User: The target is a bacterial PhoU family protein of the phosphate signaling complex.

Target sequence: MRNKFDEQLDHLNDEMVEMGNLCEQVISGAINITIADHDDNKVQEVLDIDAEIDRKEREIENICMKLLLRQQPVARDLRLISSALKMISDMERIGDQAADIVELSKYVKTVKSNTNKLRRNVQGSY

Starting antibody Fv, with heavy (HC) and light (LC) chains each numbered sequentially: VH: EVQLQQSGAELVKAGASVKLSCPASGLDIEDYKMHWVKQRPEQGLEWIGRIYPFDGSIKFDPKFQGKATITADTSSNTAYLQLSSLTSEDTAVYYCARMLRSSGDYWGQGTTLTVSS VL: DIQMTQSSSSFSVSLGDRVTITCKATEDILNRLAWYQQKPGSAPRLLISGASKLETGVPSRFSGSGSGKDYTLSITSLQTEDVATYYCQQLLLYPSTFGGGTKLEIK

A model of the two together, with the target as the first chain:
């Protein structure tokens, strides 16, 4: 039983590390889009990572529920599982916020392009 | 004692599919991650993927998505690796393994797959 | 994906030598690294887990060290039975990639 339960806790930890890595990717992607003036393909990559973060949240919730229902955990284990549930909620929010930032960057690029065309016309007419 | 007794050597024509088996004894595969590793002749180890039958979780190296399918049958205590659209690149020894960080590994003896034209 | 590089594909060694095999990851793998020994015709054997934990039954002449991206397997006083190919594997993120291997050969 101890080895079986330890394997399940190790699995939870591995999935949490994977979700953390997705969060690092989505933050980096969102920053790169806002700095480098990049196109819709890069935006779609960030949105895809955000969707994967959502799927990972559900997967980790299911792992946590199976641990709670099947293993009768002691107080220390309940704290670990509860902490994991809070962390995945926070990580999912990071994904949502990154998605919002890249959606807003589409508007900023559109406004900047129109402003540049107007600015050139004014300069040329003097 | 834990044993992973992999199926015997296979000789299969290019373009066909094959399903390799890894029956386990001495452990319940539902409780453990079961891994598959490829080793081409005179070459290194390539991690293919793993299944955790406890929750049905499957992970693959992207290089094997579309090529490999990993399943498990808990009633027969057997893990499976299916390879599709076989080419000469698939000629290799395929290992199944239970990998644990804290208490060592168990590896099958390997199944040799030869893909013929 | 995290790539693992073993810079030397082979070493020519003599019995009794100290041998050092290196493994480099493309990212910090937080000591989540295993070393394997493989002899021809056999499955790999786990030697070291967690970068430095010697597995049960492995001779004390084997040791693992390193951190971050850079890891080392050391064999002191090489024996004839240590002639094999050695692989590292990272276990932080899927895919759980292996290094290319380092083969030891007797001069």
């Amino acid at each position: 039983m101890r080895n079986k339960f330890d394997e399940q806790l190790d699995h939870l930890n591995d999935e949490m590390v994977e979700m953390g890595n997705l969060c690092e990717q989505v933050i980096s992607g969102a920053i790169n889009i806002t700095i480098a003036d990049h196109d819709d393909n890069k935006v779609q990559e960030v949105l895809d990572i955000d969707a994967e973060i959502d799927r990972k949240e559900r997967e980790i919730e299911n792992i946590c529920m199976k641990l709670l229902l099947r293993q009768q955990p002691v107080a220390r284990d309940l704290r670990l599982i509860s902490s994991a549930l809070k962390m995945i909620s926070d990580m999912e929010r990071i994904g949502d916020q990154a998605a919002d930032i890249v959606e807003l960057s589409k508007y900023v690029k559109t406004v900047k392009s129109n402003t540049n065309k107007l600015r050139r016309n004014v300069q040329g007419s003097y | 004692e834990v044993q992973l007794q992999q199926s015997g050597a296979e000789l299969v024509k290019a373009g066909a599919s094959v399903k390799l088996s890894c029956p386990a004894s001495g452990l319940d595969i539902e409780d453990y991650k079961m891994h598959w590793v490829k080793q081409r002749p005179e070459q290194g180890l390539e991690w293919i993927g793993r299944i955790y039958p406890f929750d049905g979780s499957i992970k693959f190296d992207p290089k094997f998505q579309g090529k490999a399918t990993i399943t498990a049958d808990t009633s027969s205590n057997t893990a499976y690796l299916q390879l599709s659209s076989l080419t000469s690149e698939d000629t290799a020894v395929y290992y199944c393994a239970r990998m644990l960080r804290s208490s060592g590994d168990y590896w099958g003896q390997g199944t040799t797959l030869t893909v013929s034209s | 994906d995290i790539q693992m590089t073993q810079s030397s594909s082979s070493f020519s060694v003599s019995l009794g030598d100290r041998v050092t095999i290196t493994c480099k990851a493309t990212e910090d793998i937080l000591n989540r690294l295993a070393w394997y020994q493989q002899k021809p015709g056999s499955a790999p054997r786990l030697l070291i887990s967690g970068a430095s934990k010697l597995e049960t039954g492995v001779p004390s002449r084997f040791s693992g060290s390193g951190s971050g991206k850079d890891y080392t397997l050391s064999i002191t006083s090489l024996q004839t039975e240590d002639v094999a190919t050695y692989y590292c594997q990272q276990l932080l993120l899927y895919p759980s990639t292996f290094g290319g291997g380092t083969k030891l050969e007797i001069k």

Expert: Every structure here is computed, and each mutation's effect is inferred from how a prediction model scores the interface, not from measurement.

User: What does HC Lys33Thr do? In CDR-H1, the lysine forms a salt bridge with target Asp14, lies against His11 and makes a backbone hydrogen bond to Glu7.

Expert: The variant is expected to be a much weaker binder, and the model cannot place it reliably. Short, neutral threonine probably cannot replace a charge that reaches the target's acidic surface.

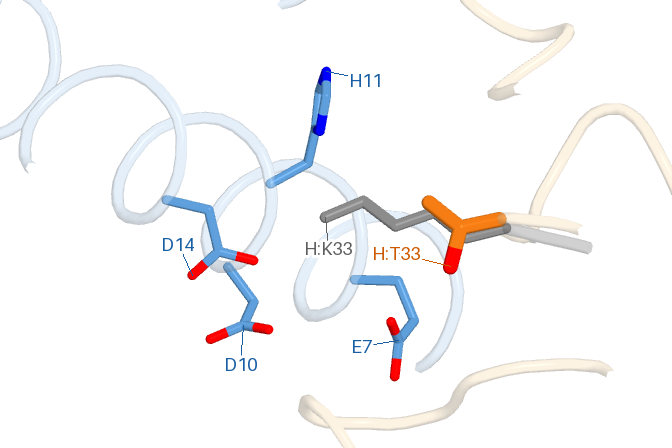
HC Lys33Thr with target Glu7, Asp10, His11 and Asp14; old side chains are gray, new ones orange and target residues blue. Throughout, dashed lines are the polar contacts of just the one model drawn; a bond that most other predictions lack is treated as absent in the text.

User: And LC Arg32Ile? This CDR-L1 arginine also pairs with target Asp14.

Expert: The modelled interaction gets weaker. Isoleucine finds no stable contact, and LC Leu93 loses touch with target Glu18. Asp14 appears to favor a positive partner from this chain too.

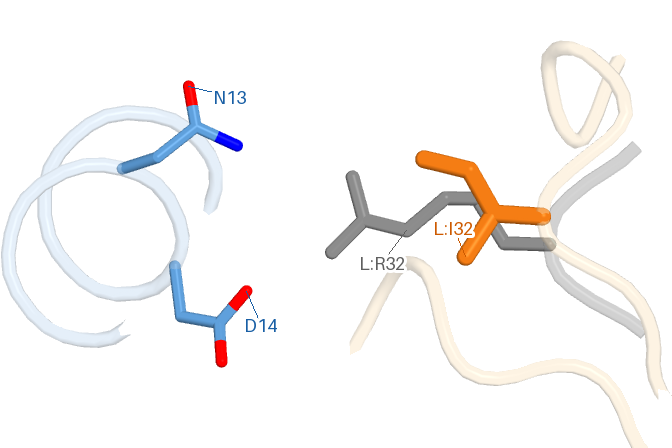
LC Arg32Ile with target Asn13 and Asp14.

User: HC Asp31, in CDR-H1, rests against target Lys4 in a salt bridge. What about Asp31Pro?

Expert: It is predicted to be strongly deleterious, leaving the binding pose uncertain. Proline removes the charge and restricts the backbone, and either could matter.

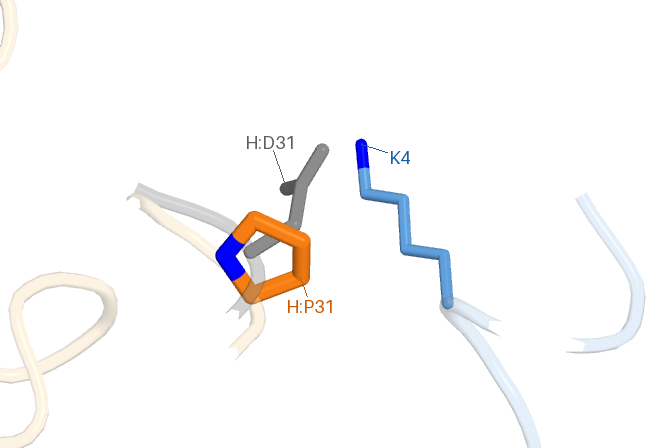
HC Asp31Pro, laid onto the earlier design's pose, with target Lys4.

User: How does HC Met99Asn/Ser102Asn fare? Neither CDR-H3 residue contacts the target consistently.

Expert: This variant is superior by the score and becomes the reference. HC Asn99 grazes target Glu7, HC Asn102 grazes Asp10, and HC Lys33 gains a salt bridge to Glu7. The asparagines may help indirectly by settling neighboring side chains, but their contributions cannot be separated.

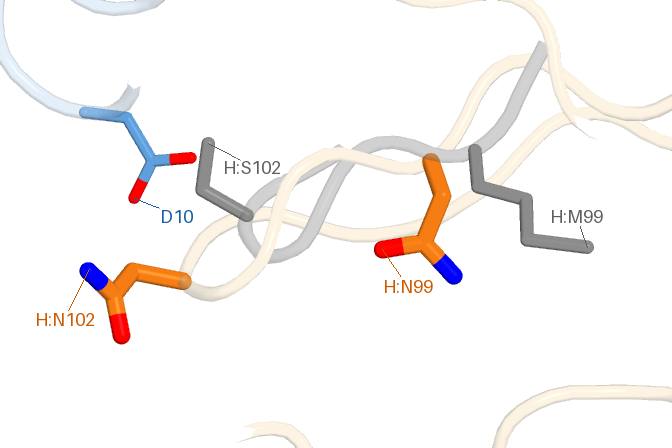
HC Met99Asn/Ser102Asn with target Asp10.

User: Between them, HC Leu100 only brushes target Glu7. What happens with Leu100Tyr?

Expert: The mutation is predicted to be neutral, so the reference stays. Tyrosine packs against target Glu7, and HC Lys33 and Arg101 gain hydrogen bonds, but HC Tyr32 and Lys33 lose their Glu7 contacts. The gains and losses seem to cancel.

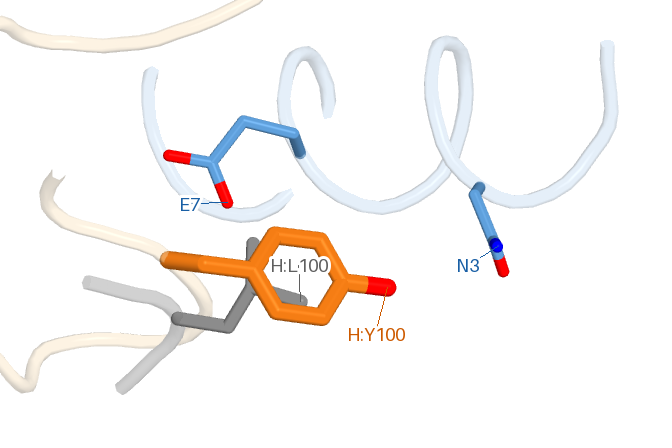
HC Leu100Tyr with target Asn3 and Glu7.

User: What about HC Asp31Tyr/Leu100Arg, changing both the partner of target Lys4 and that light contact with Glu7?

Expert: The modelled interaction gets far weaker, and no dependable pose emerges. Losing the aspartate's charge is a plausible cause, as with proline, though this pair alone cannot assign blame.

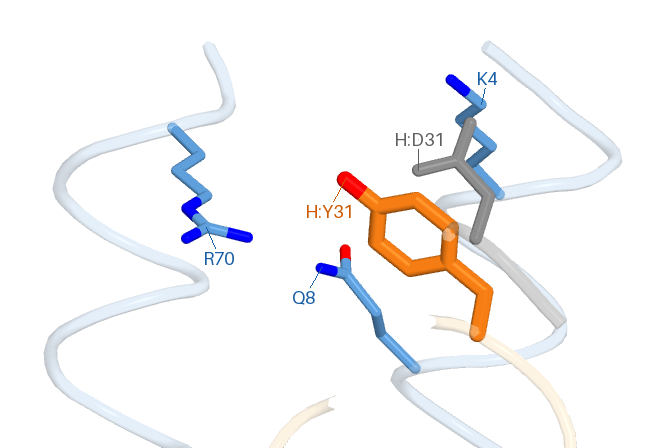
HC Asp31Tyr with target Lys4, Gln8 and Arg70.

User: In the reference, HC Lys33 forms salt bridges with target Glu7, Asp10 and Asp14, alongside its His11 contact and backbone hydrogen bond. What does Lys33Arg do?

Expert: It is expected to give a stronger binder, and this variant is the new reference. Arginine keeps all those interactions and also packs against target Asp10. Its broad, flat guanidinium group probably spans the clustered carboxylates better than lysine's compact amine.

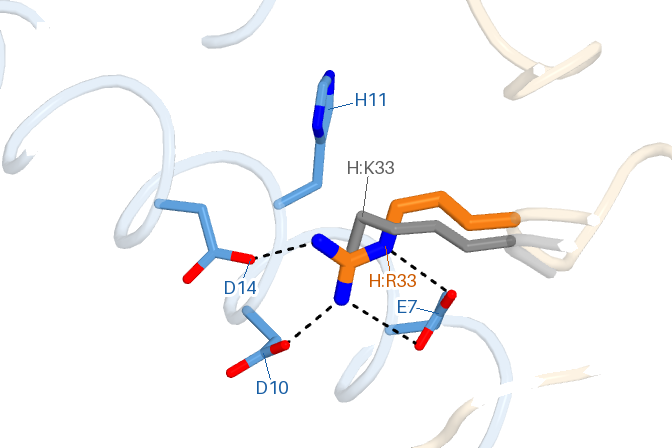
HC Lys33Arg with target Glu7, Asp10, His11 and Asp14.

User: HC Asp55, in CDR-H2, hydrogen-bonds to target His11 and lies against Lys66. How does Asp55Asn compare?

Expert: It is far inferior by the score. The His11 bond survives, but HC residues 54 and 55 both lose their packing against target Lys66, and HC Arg33 and Tyr52 each lose a Glu7 contact. Since asparagine has nearly the same shape, the negative charge near Lys66 is probably what counts.

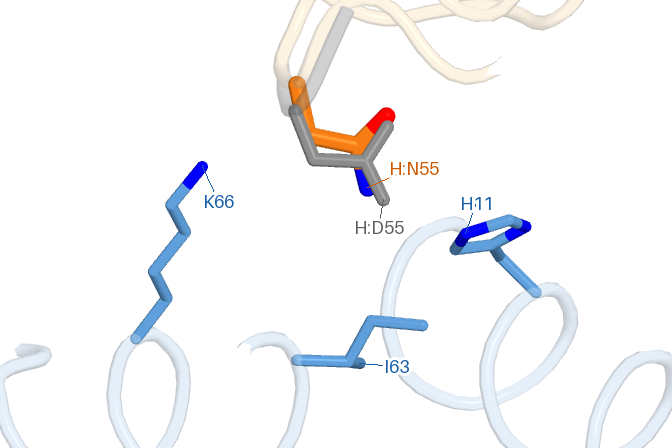
HC Asp55Asn with target His11, Ile63 and Lys66.

User: And HC Glu30Gln/LC Leu93Tyr? The CDR-H1 glutamate has no lasting contact, while the CDR-L3 leucine sits against target Val17, Glu18 and Asn21.

Expert: Together they are predicted to be deleterious. Glutamine just reaches target Arg70, tyrosine keeps only Val17, and LC Tyr94 loses Glu18. New salt bridges, from HC Lys59 to target Glu18 and LC Arg32 to Asp10, do not compensate. The ring may fit poorly, though the glutamine could also contribute.

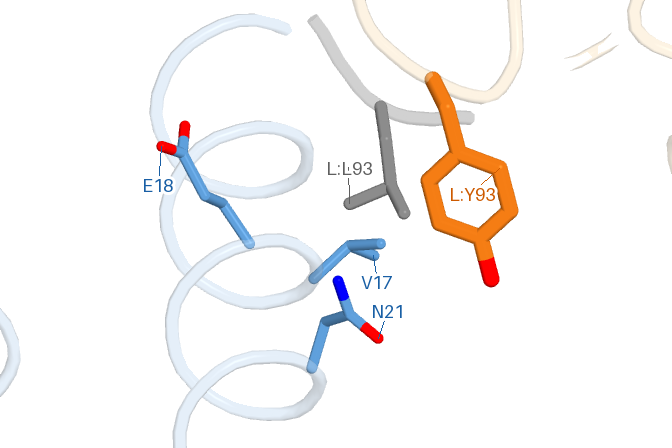
LC Leu93Tyr with target Val17, Glu18 and Asn21.

User: What does HC Leu100Arg do alone? The leucine now packs against target Glu7.

Expert: The modelled interaction is about unchanged, and the reference stands. Arginine only skims target Asn3 and Glu7. HC Asn102 gains a hydrogen bond to Asp14, while HC Arg101 loses its salt bridge to Asp10. This points to Asp31Tyr as the problem in the earlier pair, although the reference has since changed.

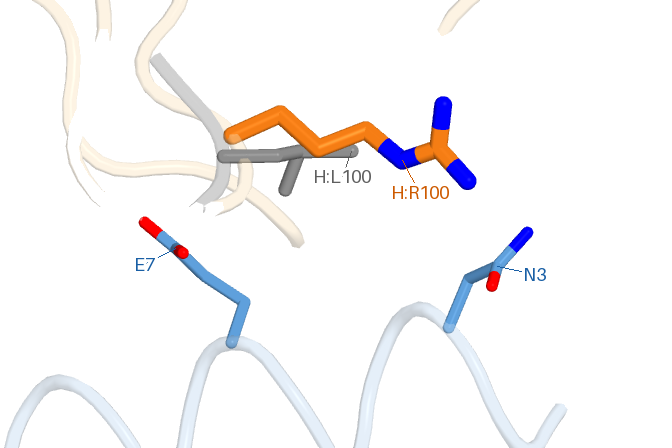
HC Leu100Arg with target Asn3 and Glu7.

User: What about HC Asp31Pro on this reference, where the aspartate still pairs with target Lys4?

Expert: Again, a much weaker binder is expected. Proline touches target Lys4 but cannot form the salt bridge, and HC Leu100 comes away from Glu7. Contact alone apparently cannot replace the charge pair.

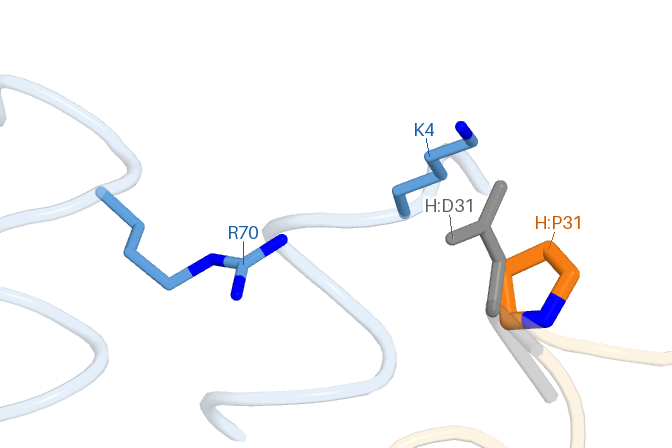
HC Asp31Pro with target Lys4 and Arg70.

User: How about HC Leu100Ser/LC Tyr94Gly? The leucine rests on target Glu7, and the CDR-L3 tyrosine rests on Glu18 and makes a backbone hydrogen bond to it.

Expert: The pair is about level by the score and is not carried forward. Serine hydrogen-bonds to target Glu7, glycine keeps the backbone bond, and HC Lys59 gains a salt bridge to Glu18, while HC Arg33 loses some contact with Glu7 and Asp10. Neither large side chain seems essential, though the mutations could offset each other.

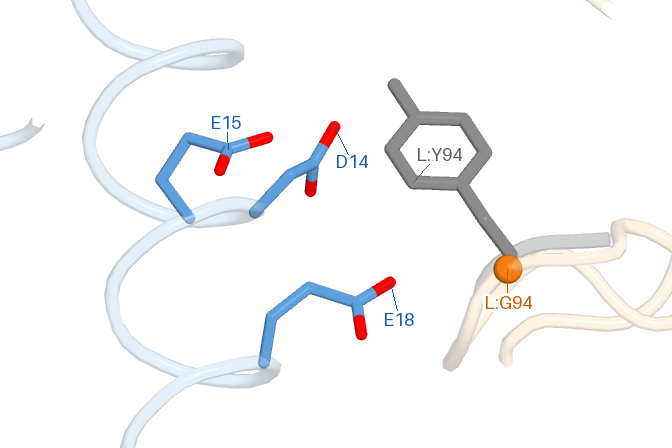
LC Tyr94Gly with target Asp14, Glu15 and Glu18.

User: And HC Tyr32Phe/Asp55Gly? The CDR-H1 tyrosine packs against target Glu7, and the aspartate contacts His11 and Lys66.

Expert: The modelled interaction gets weaker. Phenylalanine preserves the packing, whereas glycine loses the bond to target His11 and scarcely reaches Lys66. Losing the aspartate is the likelier cause, though the contacts do not explain why this costs less than Asp55Asn.

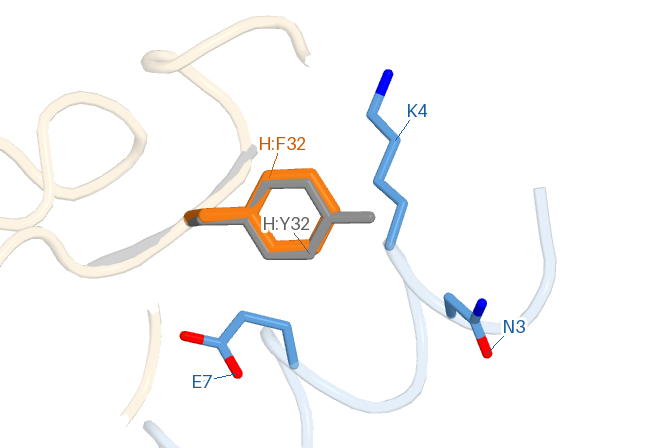
HC Tyr32Phe with target Asn3, Lys4 and Glu7.

User: HC Met34, in CDR-H1, has no regular target contact. What does Met34Ile do?

Expert: It is predicted to be neutral, leaving the reference in place. Isoleucine also stays clear of the target, although HC Tyr32 gains contact with target Lys4. A hydrophobic swap away from the binding surface probably disturbs little.

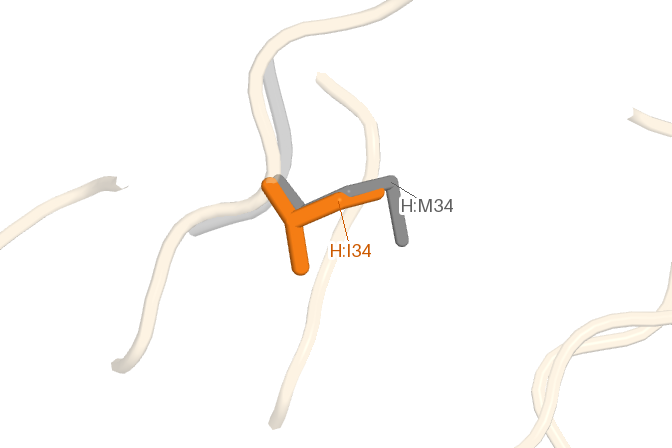
HC Met34Ile, with no target residue close enough to be drawn.

User: What about HC Arg33Thr? The arginine engages target Glu7, Asp10, His11 and Asp14.

Expert: The variant is far inferior by the score. Threonine holds none of those contacts, HC Leu100 loses target Glu7, and HC Arg101 loses its salt bridge to Asp10. A long, positive side chain here appears to support the neighboring contacts too.

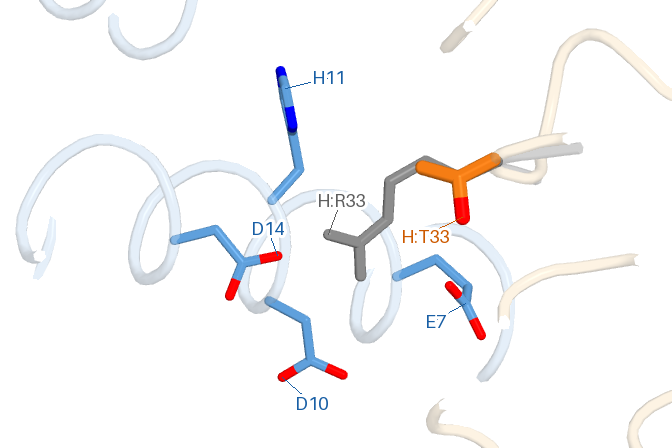
HC Arg33Thr with target Glu7, Asp10, His11 and Asp14.

User: Which design is best overall?

Expert: The one carrying HC Lys33Arg/Met99Asn/Ser102Asn. It is expected to be a much stronger binder than the starting antibody, with moderate confidence in the modelled interface.

Final sequence: VH: EVQLQQSGAELVKAGASVKLSCPASGLDIEDYRMHWVKQRPEQGLEWIGRIYPFDGSIKFDPKFQGKATITADTSSNTAYLQLSSLTSEDTAVYYCARNLRNSGDYWGQGTTLTVSS VL: DIQMTQSSSSFSVSLGDRVTITCKATEDILNRLAWYQQKPGSAPRLLISGASKLETGVPSRFSGSGSGKDYTLSITSLQTEDVATYYCQQLLLYPSTFGGGTKLEIK

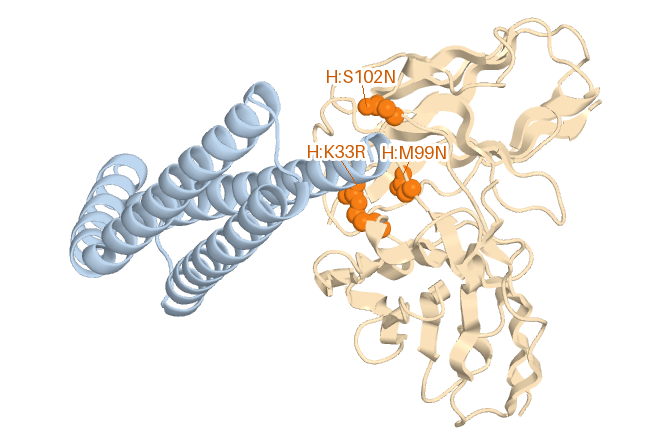
The final complex, with the target pale blue, the binder pale orange and side chains that differ from the start as orange spheres.

User: What does this target want from a binder?

Expert: The predictions favor matching charges along its helical surface. Target Glu7, Asp10 and Asp14 suit a long, positive side chain at HC 33, preferably arginine, with another arginine at LC 32. On the flanks, aspartate is favored at HC 31 for target Lys4 and at HC 55 for His11 and Lys66. Asparagines at HC 99 and 102 help as a pair, and leucine at LC 93 is the safer choice against target Val17, Glu18 and Asn21.

HC Tyr52, Phe54 and Arg101 add packing, and HC Arg50 and Lys59 pair with target Glu15, but their importance is untested. HC 100 tolerates varied side chains, and HC 34 accepts isoleucine. The predictions chiefly argue against removing the charges at HC 31, 33 and 55 or LC 32, even with a replacement as similar in shape as asparagine is to aspartate.